User: The target is an ArsR family transcriptional regulator from Haloplanus litoreus.

Target sequence: MTRPRRPLGRALDAVGDPLRRRVLLALLEHGPDAASGVDAEAVAPSTADPDQLTTSLVHVHLPKLSDLGYVRWDRETTYVRRGPAFSEVAPLVRLLHDHRTDLPYAWP

Starting nanobody, numbered sequentially along the chain: QVQLVESGGGLVQPRGSLRLSCAASGFTLRPYYMSWYRQAPGKEREMVSTIDGLVDSTNYSDSVKGRFTISRDNAKNTVYLHMNSLKPEDTAVYYCNAVAGKRTPWGQGTQVTVSS

In silico complex, binder last:
């Protein structure tokens, strides 16, 4: 439960976390017509603790993105699709990704 | 049916080269973190190389750095392991796996044997 923010504020909040950035970027590159979606656990680095990764995705990150309308997701499989408001965050993700070599820090 | 099928193994002379392939079916490789592992007889399976599918960054175990190269071809939905300067110590069954923490079944692997 959060107060509504202006669209830029919502988008900036969404990209504030590395796992959320990876999920959103994967959805951007997967395309709008993906029938099966993207497995959010599979886009994480192989060195991540699997149980901790699943807990944070299921209880924090995917619910947050879903509440913003940026994703729809299946709780049992952690498969994720673009949500009805994905177009609000997509330009920010695309901008950051396309200019990632200009950033003074790692992306995503 | 999600499947990863390894191929390209064989018998090779020391200092030889080999290219392994990992063909994915039932899902698209592109966004996923992909890894090669190997298991020699009597040893635990060990990580050899990884590729981050989102940014194409790669990592290698110390034992293979400078000799092996991981790459992917998204059009063929396939990940490769280019192995150069092969040594008898590289003899193992090689496996790929697309999903950390996900129950993707291990395939049968592909045998690499470097003669001594």
């Amino acid at each position: 439960m959060t107060r509504p923010r202006r669209p830029l504020g919502r988008a900036l909040d969404a990209v504030g976390d590395p796992l959320r950035r990876r999920v959103l970027l994967a959805l951007l590159e997967h395309g709008p017509d993906a029938a099966s979606g993207v497995d959010a656990e599979a886009v994480a680095p192989s060195t991540a603790d699997p149980d901790q990764l699943t807990t944070s995705l299921v209880h924090v990150h995917l619910p947050k993105l879903s509440d913003l309308g940026y994703v729809r997701w299946d709780r049992e499989t952690t498969y994720v699709r673009r949500g009805p408001a994905f177009s609000e965050v997509a330009p920010l993700v695309r901008l950051l990704h396309d200019h990632r070599t200009d950033l003074p820090y790692a992306w995503p | 049916q999600v499947q990863l099928v390894e191929s390209g193994g064989g018998l090779v002379q020391p200092r030889g080269s080999l290219r392994l392939s990992c063909a994915a079916s039932g899902f698209t490789l592109r966004p996923y973190y992909m890894s090669w592992y190997r298991q020699a007889p009597g040893k635990e399976r060990e990580m050899v190389s990884t590729i981050d599918g989102l940014v194409d960054s790669t990592n290698y175990s110390d034992s293979v750095k400078g000799r092996f190269t991981i790459s992917r071809d998204n059009a063929k939905n396939t990940v490769y392991l280019h192995m150069n300067s092969l040594k008898p110590e590289d003899t193992a069954v090689y496996y790929c796996n697309a999903v950390a923490g996900k129950r993707t079944p291990w395939g049968q692997g592909t045998q690499v044997t470097v003669s001594s």

Expert: All structures and outcomes here are predicted by computation, and none is measured in a laboratory.

User: What does L54N do in the binder's CDR2?

Expert: It ranks far worse than the starting design. L54 rests against the target's helical residues R22, L25 and A26, whereas the asparagine design has no reliably predicted placement. A polar amide is probably a poor partner for this largely nonpolar patch.

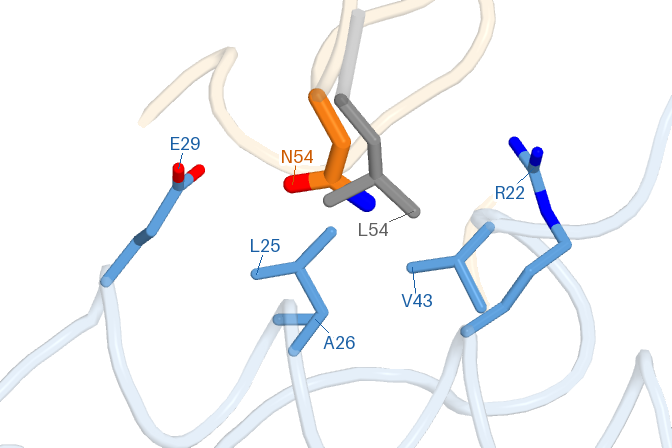
L54N is overlaid on the earlier design's pose, with the old side chain gray, the new one orange, and target R22, L25, A26, E29 and V43 blue. The close-ups each come from a single predicted structure, whose polar contacts are dashed; the description keeps to bonds found in a majority of the models.

User: What about D52E, in the same loop?

Expert: This swap is predicted to be severely damaging. D52 forms a salt bridge with target R22, and with glutamate the binder's position becomes uncertain. The charge is unchanged, so the extra methylene may put the carboxylate out of position.

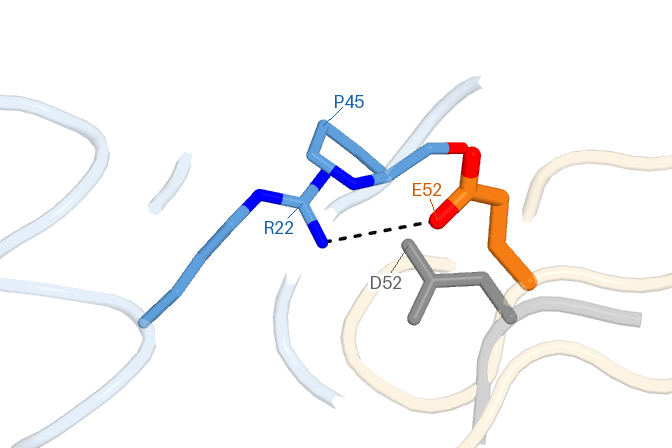
D52E is shown beside target R22 and P45.

User: And R30Y, in CDR1?

Expert: It ranks about the same, so the starting design remains the incumbent. The salt bridge to target E29 gives way to glancing contact with A26, E29 and H30. Binder P31 loses target A26 and V38, and binder Y32 also loses V38. In this setting the salt bridge appears replaceable.

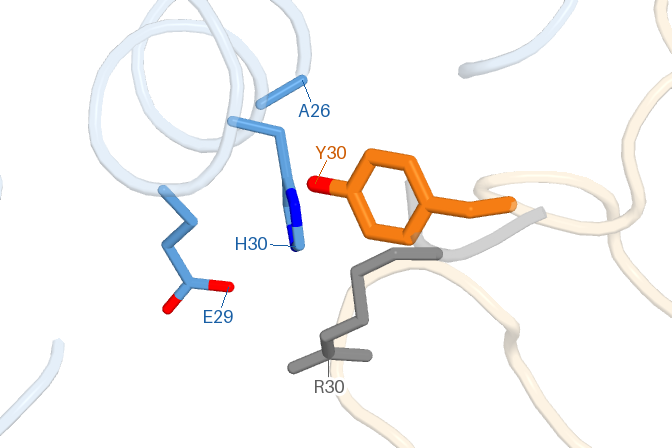
R30Y appears with target A26, E29 and H30.

User: How does the neighboring swap P31V fare?

Expert: It ranks better and becomes the incumbent. Proline touches target A26 and V38, while valine keeps A26 and trades V38 for E29. A small branched side chain may fit the helix better, or removing the proline ring may relax the loop.

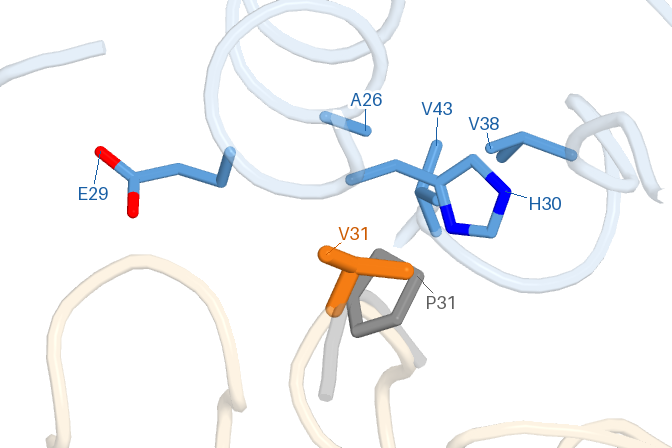
P31V is drawn with target A26, E29, H30, V38 and V43.

User: With V31 in place, what does Y32V do?

Expert: The design ranks far worse. In CDR1, Y32 lies against target V38, A42 and V43 and hydrogen-bonds to the backbone of D39. With valine, no dependable complex emerges, plausibly because it offers neither the ring's broad surface nor its hydroxyl.

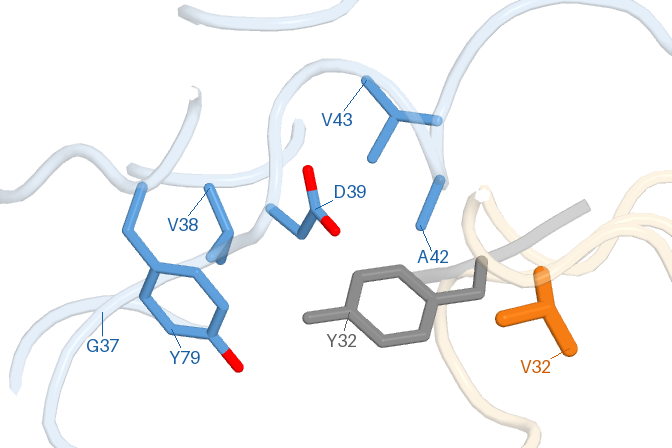
Y32V is shown among target residues including V38, D39, A42 and V43.

User: What happens with Y33N, one position along?

Expert: This is predicted to be advantageous, and it joins P31V in the incumbent. Both residues make a backbone-to-backbone hydrogen bond with target A42. Tyrosine leans on target A44 and P45, whereas asparagine hydrogen-bonds to the backbone of A44. Its compact amide seems to suit the exposed main chain where the helix turns into a loop.

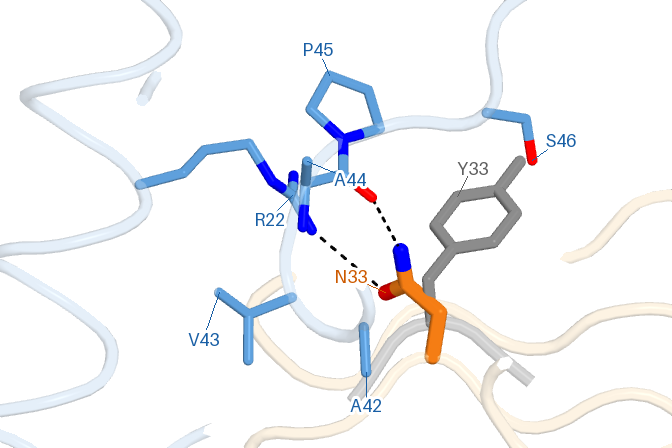
Y33N appears with target R22 and A42 through S46.

User: What about T104I, in CDR3?

Expert: It ranks better and is carried forward too. Threonine has no consistent contact with the target, and isoleucine only grazes D39. Elsewhere, binder T28 gains contact with target H30, and binder Y32 gains a hydrogen bond to the side chain of target D39. The benefit may therefore be indirect, through how the loops settle.

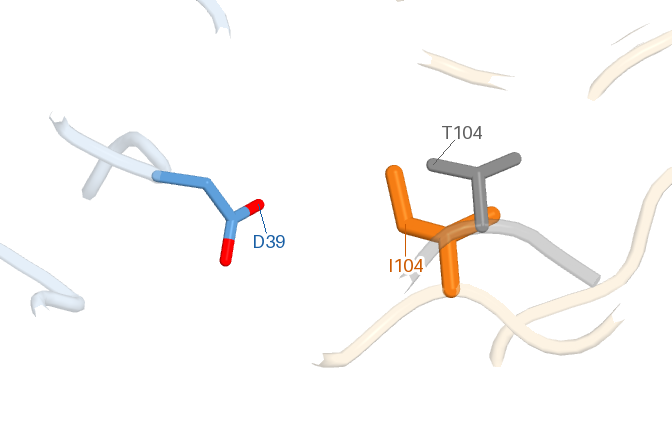
T104I is drawn next to target D39.

User: How does R30S compare with this incumbent?

Expert: It ranks far worse. Arginine makes a salt bridge with target E29 and hydrogen-bonds to its backbone, while serine finds no lasting partner. Binder V31 loses target H30, binder L54 loses target A26, and the bond from Y32 to the side chain of target D39 disappears. Since tyrosine is tolerated in the starting design, reach or bulk may matter more than charge, although the backgrounds differ.

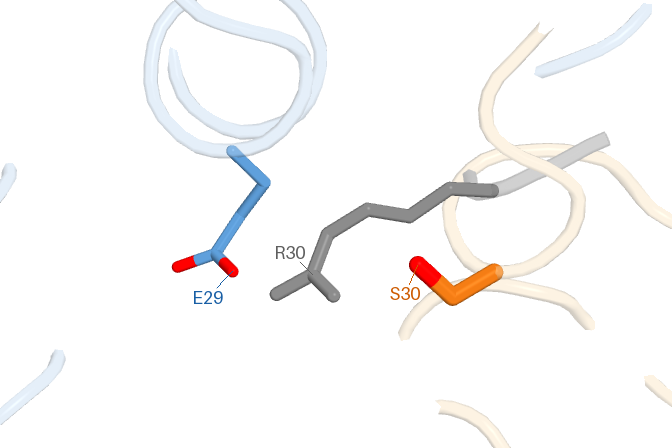
R30S is shown with target E29.

User: And V31M?

Expert: The swap is predicted to be damaging, so V31 stays. Methionine keeps target A26 and E29 but reaches L25 in place of H30. Binder R30 and Y32 gain contacts, while binder L54 loses target A26. The longer chain may crowd the patch it shares with L54.

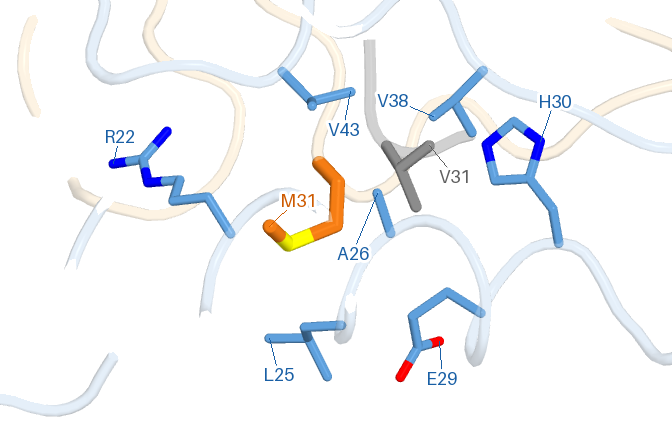
V31M appears among target residues including L25, A26, E29 and H30.

User: What does N33S do?

Expert: It ranks worse. In the incumbent, N33 touches target A42 and S46, and its side chain hydrogen-bonds to the backbone of A42 and A44. Serine retains only the main-chain bond with A42, probably because it is too short for the rest. Binder V31 and V99 gain contacts, but the side chain of target D39 loses its hydrogen bond with binder Y32 and its salt bridge with binder R103.

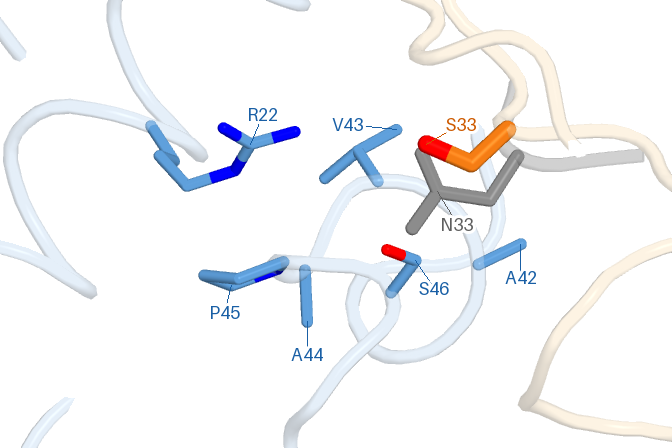
N33S is drawn with target R22 and A42 through S46.

User: Back in CDR2, how does L54F fare?

Expert: This design ranks worse than the incumbent. Phenylalanine keeps leucine's contacts with target R22, L25 and A26 and adds P108. Binder V31 and Y32 also gain contacts, but Y32 and R103 lose their bonds to the side chain of target D39, and R103 leaves target T77. The larger ring may shift the binder at the expense of these distant contacts.

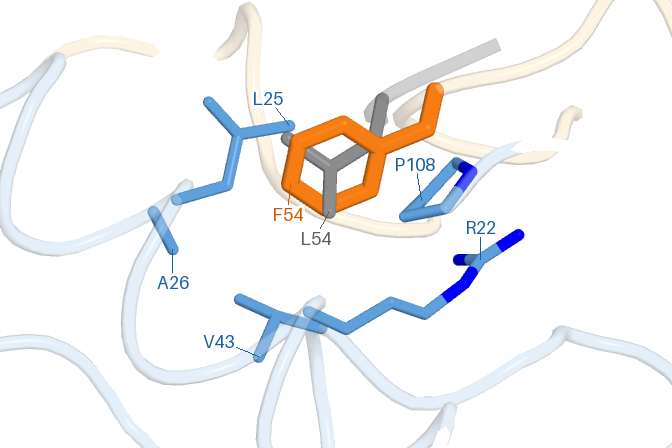
L54F is shown with target R22, L25, A26, V43 and P108.

User: What about N33F?

Expert: It is predicted to be tolerated, with about the same rank, and the incumbent keeps N33. Asparagine's hydrogen bonds are replaced by ring contacts with target R22, V43 and P45, which may compensate. Among other shifts, binder L54 trades target R22 for E29. Binder Y32 also loses its bond to the side chain of target D39, so that loss need not lower a design's rank.

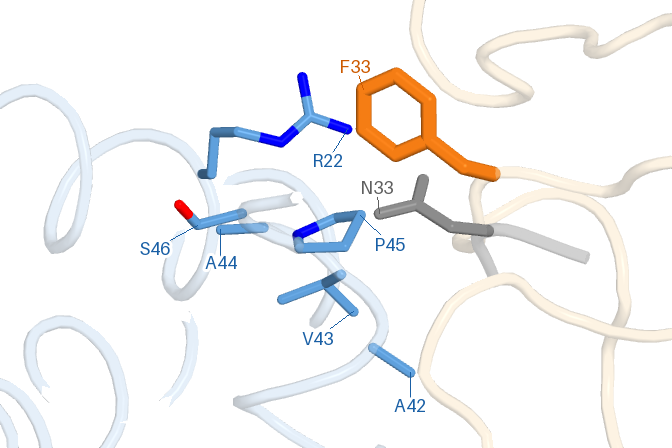
N33F appears with target residues including R22, V43 and P45.

User: What does D52G do?

Expert: It ranks far worse. In the incumbent, D52 pairs with target R22 and hydrogen-bonds to both the backbone and side chain of S46. Glycine, lacking a side chain, keeps none of this. Contacts from binder V31 to target H30, and from binder Y32 and R103 to target D39, are also lost, suggesting that D52 helps seat the whole binder.

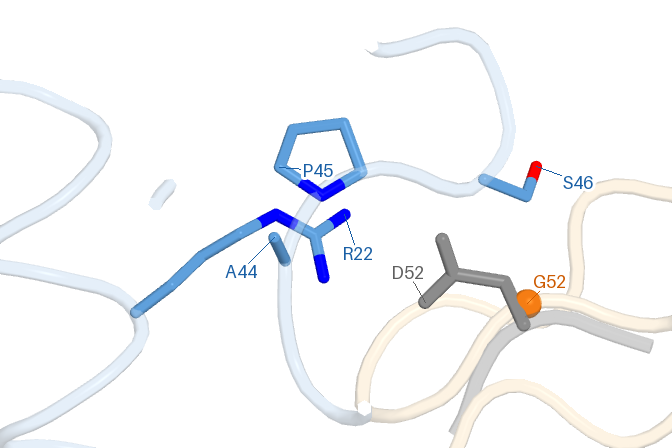
D52G is drawn with target R22, A44, P45 and S46.

User: And D52P?

Expert: Proline is predicted to be severely damaging as well. With no charge or polar side chain, it makes no stable contact in place of those with target R22 and S46. The same outlying contacts vanish as with glycine, and a new hydrogen bond from binder T28 to target H30 evidently does not make up for it.

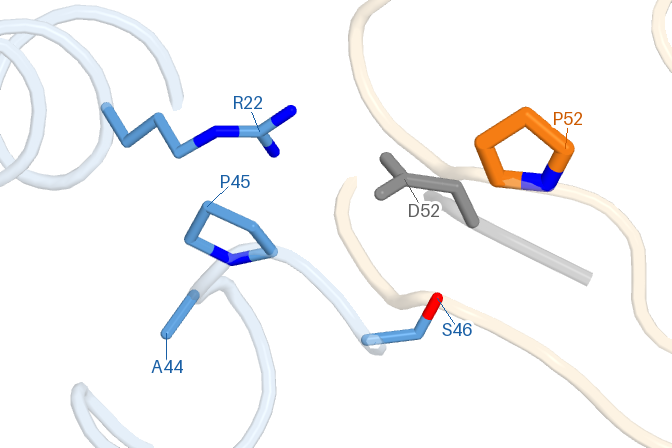
D52P is shown with target R22, A44, P45 and S46.

User: How does N33E fare in CDR1?

Expert: The design ranks far worse. Glutamate hydrogen-bonds to target S46 but gives up the bonds to A42 and A44, and binder A100 moves from target E41 to A42. Phenylalanine also gives up those bonds and is tolerated, so the trouble may be a charged group that offers no comparable packing in return.

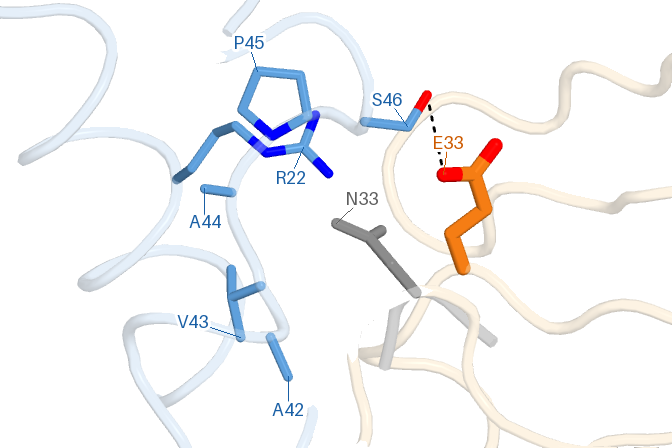
N33E appears with target R22 and A42 through S46.

User: What happens with D52F?

Expert: It ranks far worse than the incumbent. The ring touches target S46 but cannot reproduce aspartate's hydrogen bonds or its salt bridge with R22. Binder N33 loses target S46, binder V31 loses target H30, and binder L54 shifts from target R22 to E29. Bulk seems no substitute for a well-placed carboxylate.

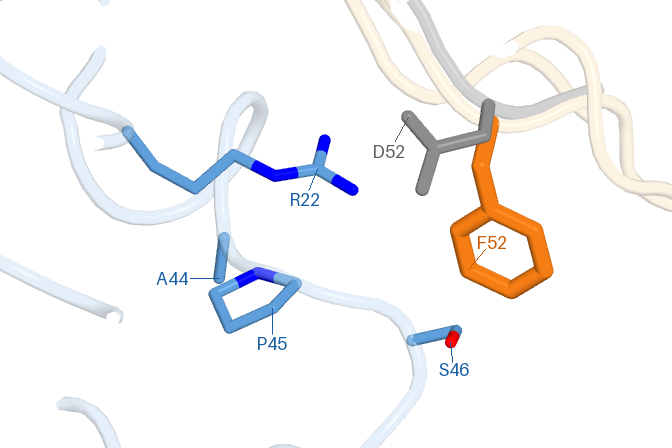
D52F is drawn beside target R22, A44, P45 and S46.

User: And K102H, in CDR3?

Expert: This swap is predicted to be damaging, so K102 stays. Lysine forms a salt bridge with target E41, whereas histidine simply rests against E41 and A42. Binder T28 also loses its packing against target H30, and binder Y32 loses packing and a hydrogen bond at target D39. Shorter and mostly uncharged, histidine is probably a poorer match for this acidic spot.

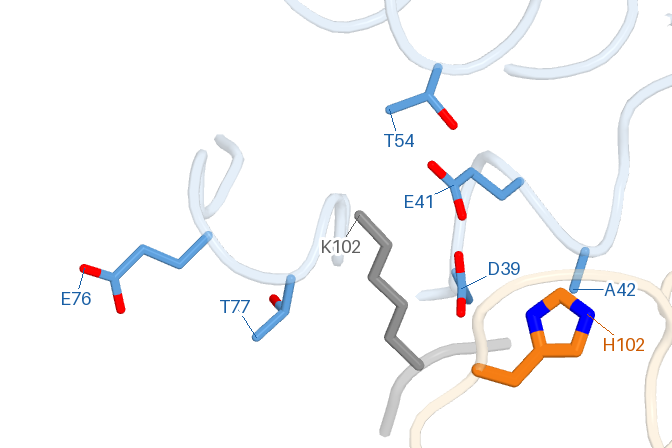
K102H is shown with target residues including D39, E41 and A42.

User: Which design is best overall?

Expert: The incumbent carrying P31V, Y33N and T104I ranks far better than the start, and its interface is predicted with confidence.

Its sequence is: QVQLVESGGGLVQPRGSLRLSCAASGFTLRVYNMSWYRQAPGKEREMVSTIDGLVDSTNYSDSVKGRFTISRDNAKNTVYLHMNSLKPEDTAVYYCNAVAGKRIPWGQGTQVTVSS

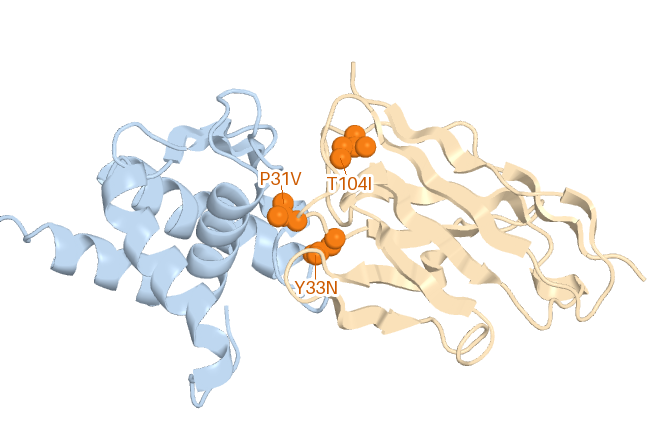
The whole final complex is shown with the target pale blue, the binder pale orange, and the side chains changed by P31V, Y33N and T104I as orange spheres.

User: What does this target want from a binder?

Expert: In CDR2, the predictions favor a short acidic side chain at 52, facing target R22 and S46, and a medium aliphatic one at 54, against target R22, L25 and A26.

In CDR1, they favor a large residue such as arginine at 30 near target E29, a compact valine at 31 against the same helix, and tyrosine at 32 across target V38, D39 and A42. Position 33 does well with asparagine bonding to the target's backbone at A42 and A44, or about equally with phenylalanine packing nearby.

In CDR3, the favored design sets positive K102 and R103 opposite target E41 and D39, though no swap tests R103. Isoleucine is preferred to threonine at 104, perhaps for an indirect reason.

The predictions argue most strongly against lengthening or removing the acid at 52, and against asparagine at 54, valine at 32, serine at 30 and glutamate at 33. They also disfavor extra bulk at 31 or 54, serine at 33 and histidine at 102, even where those swaps add new contacts.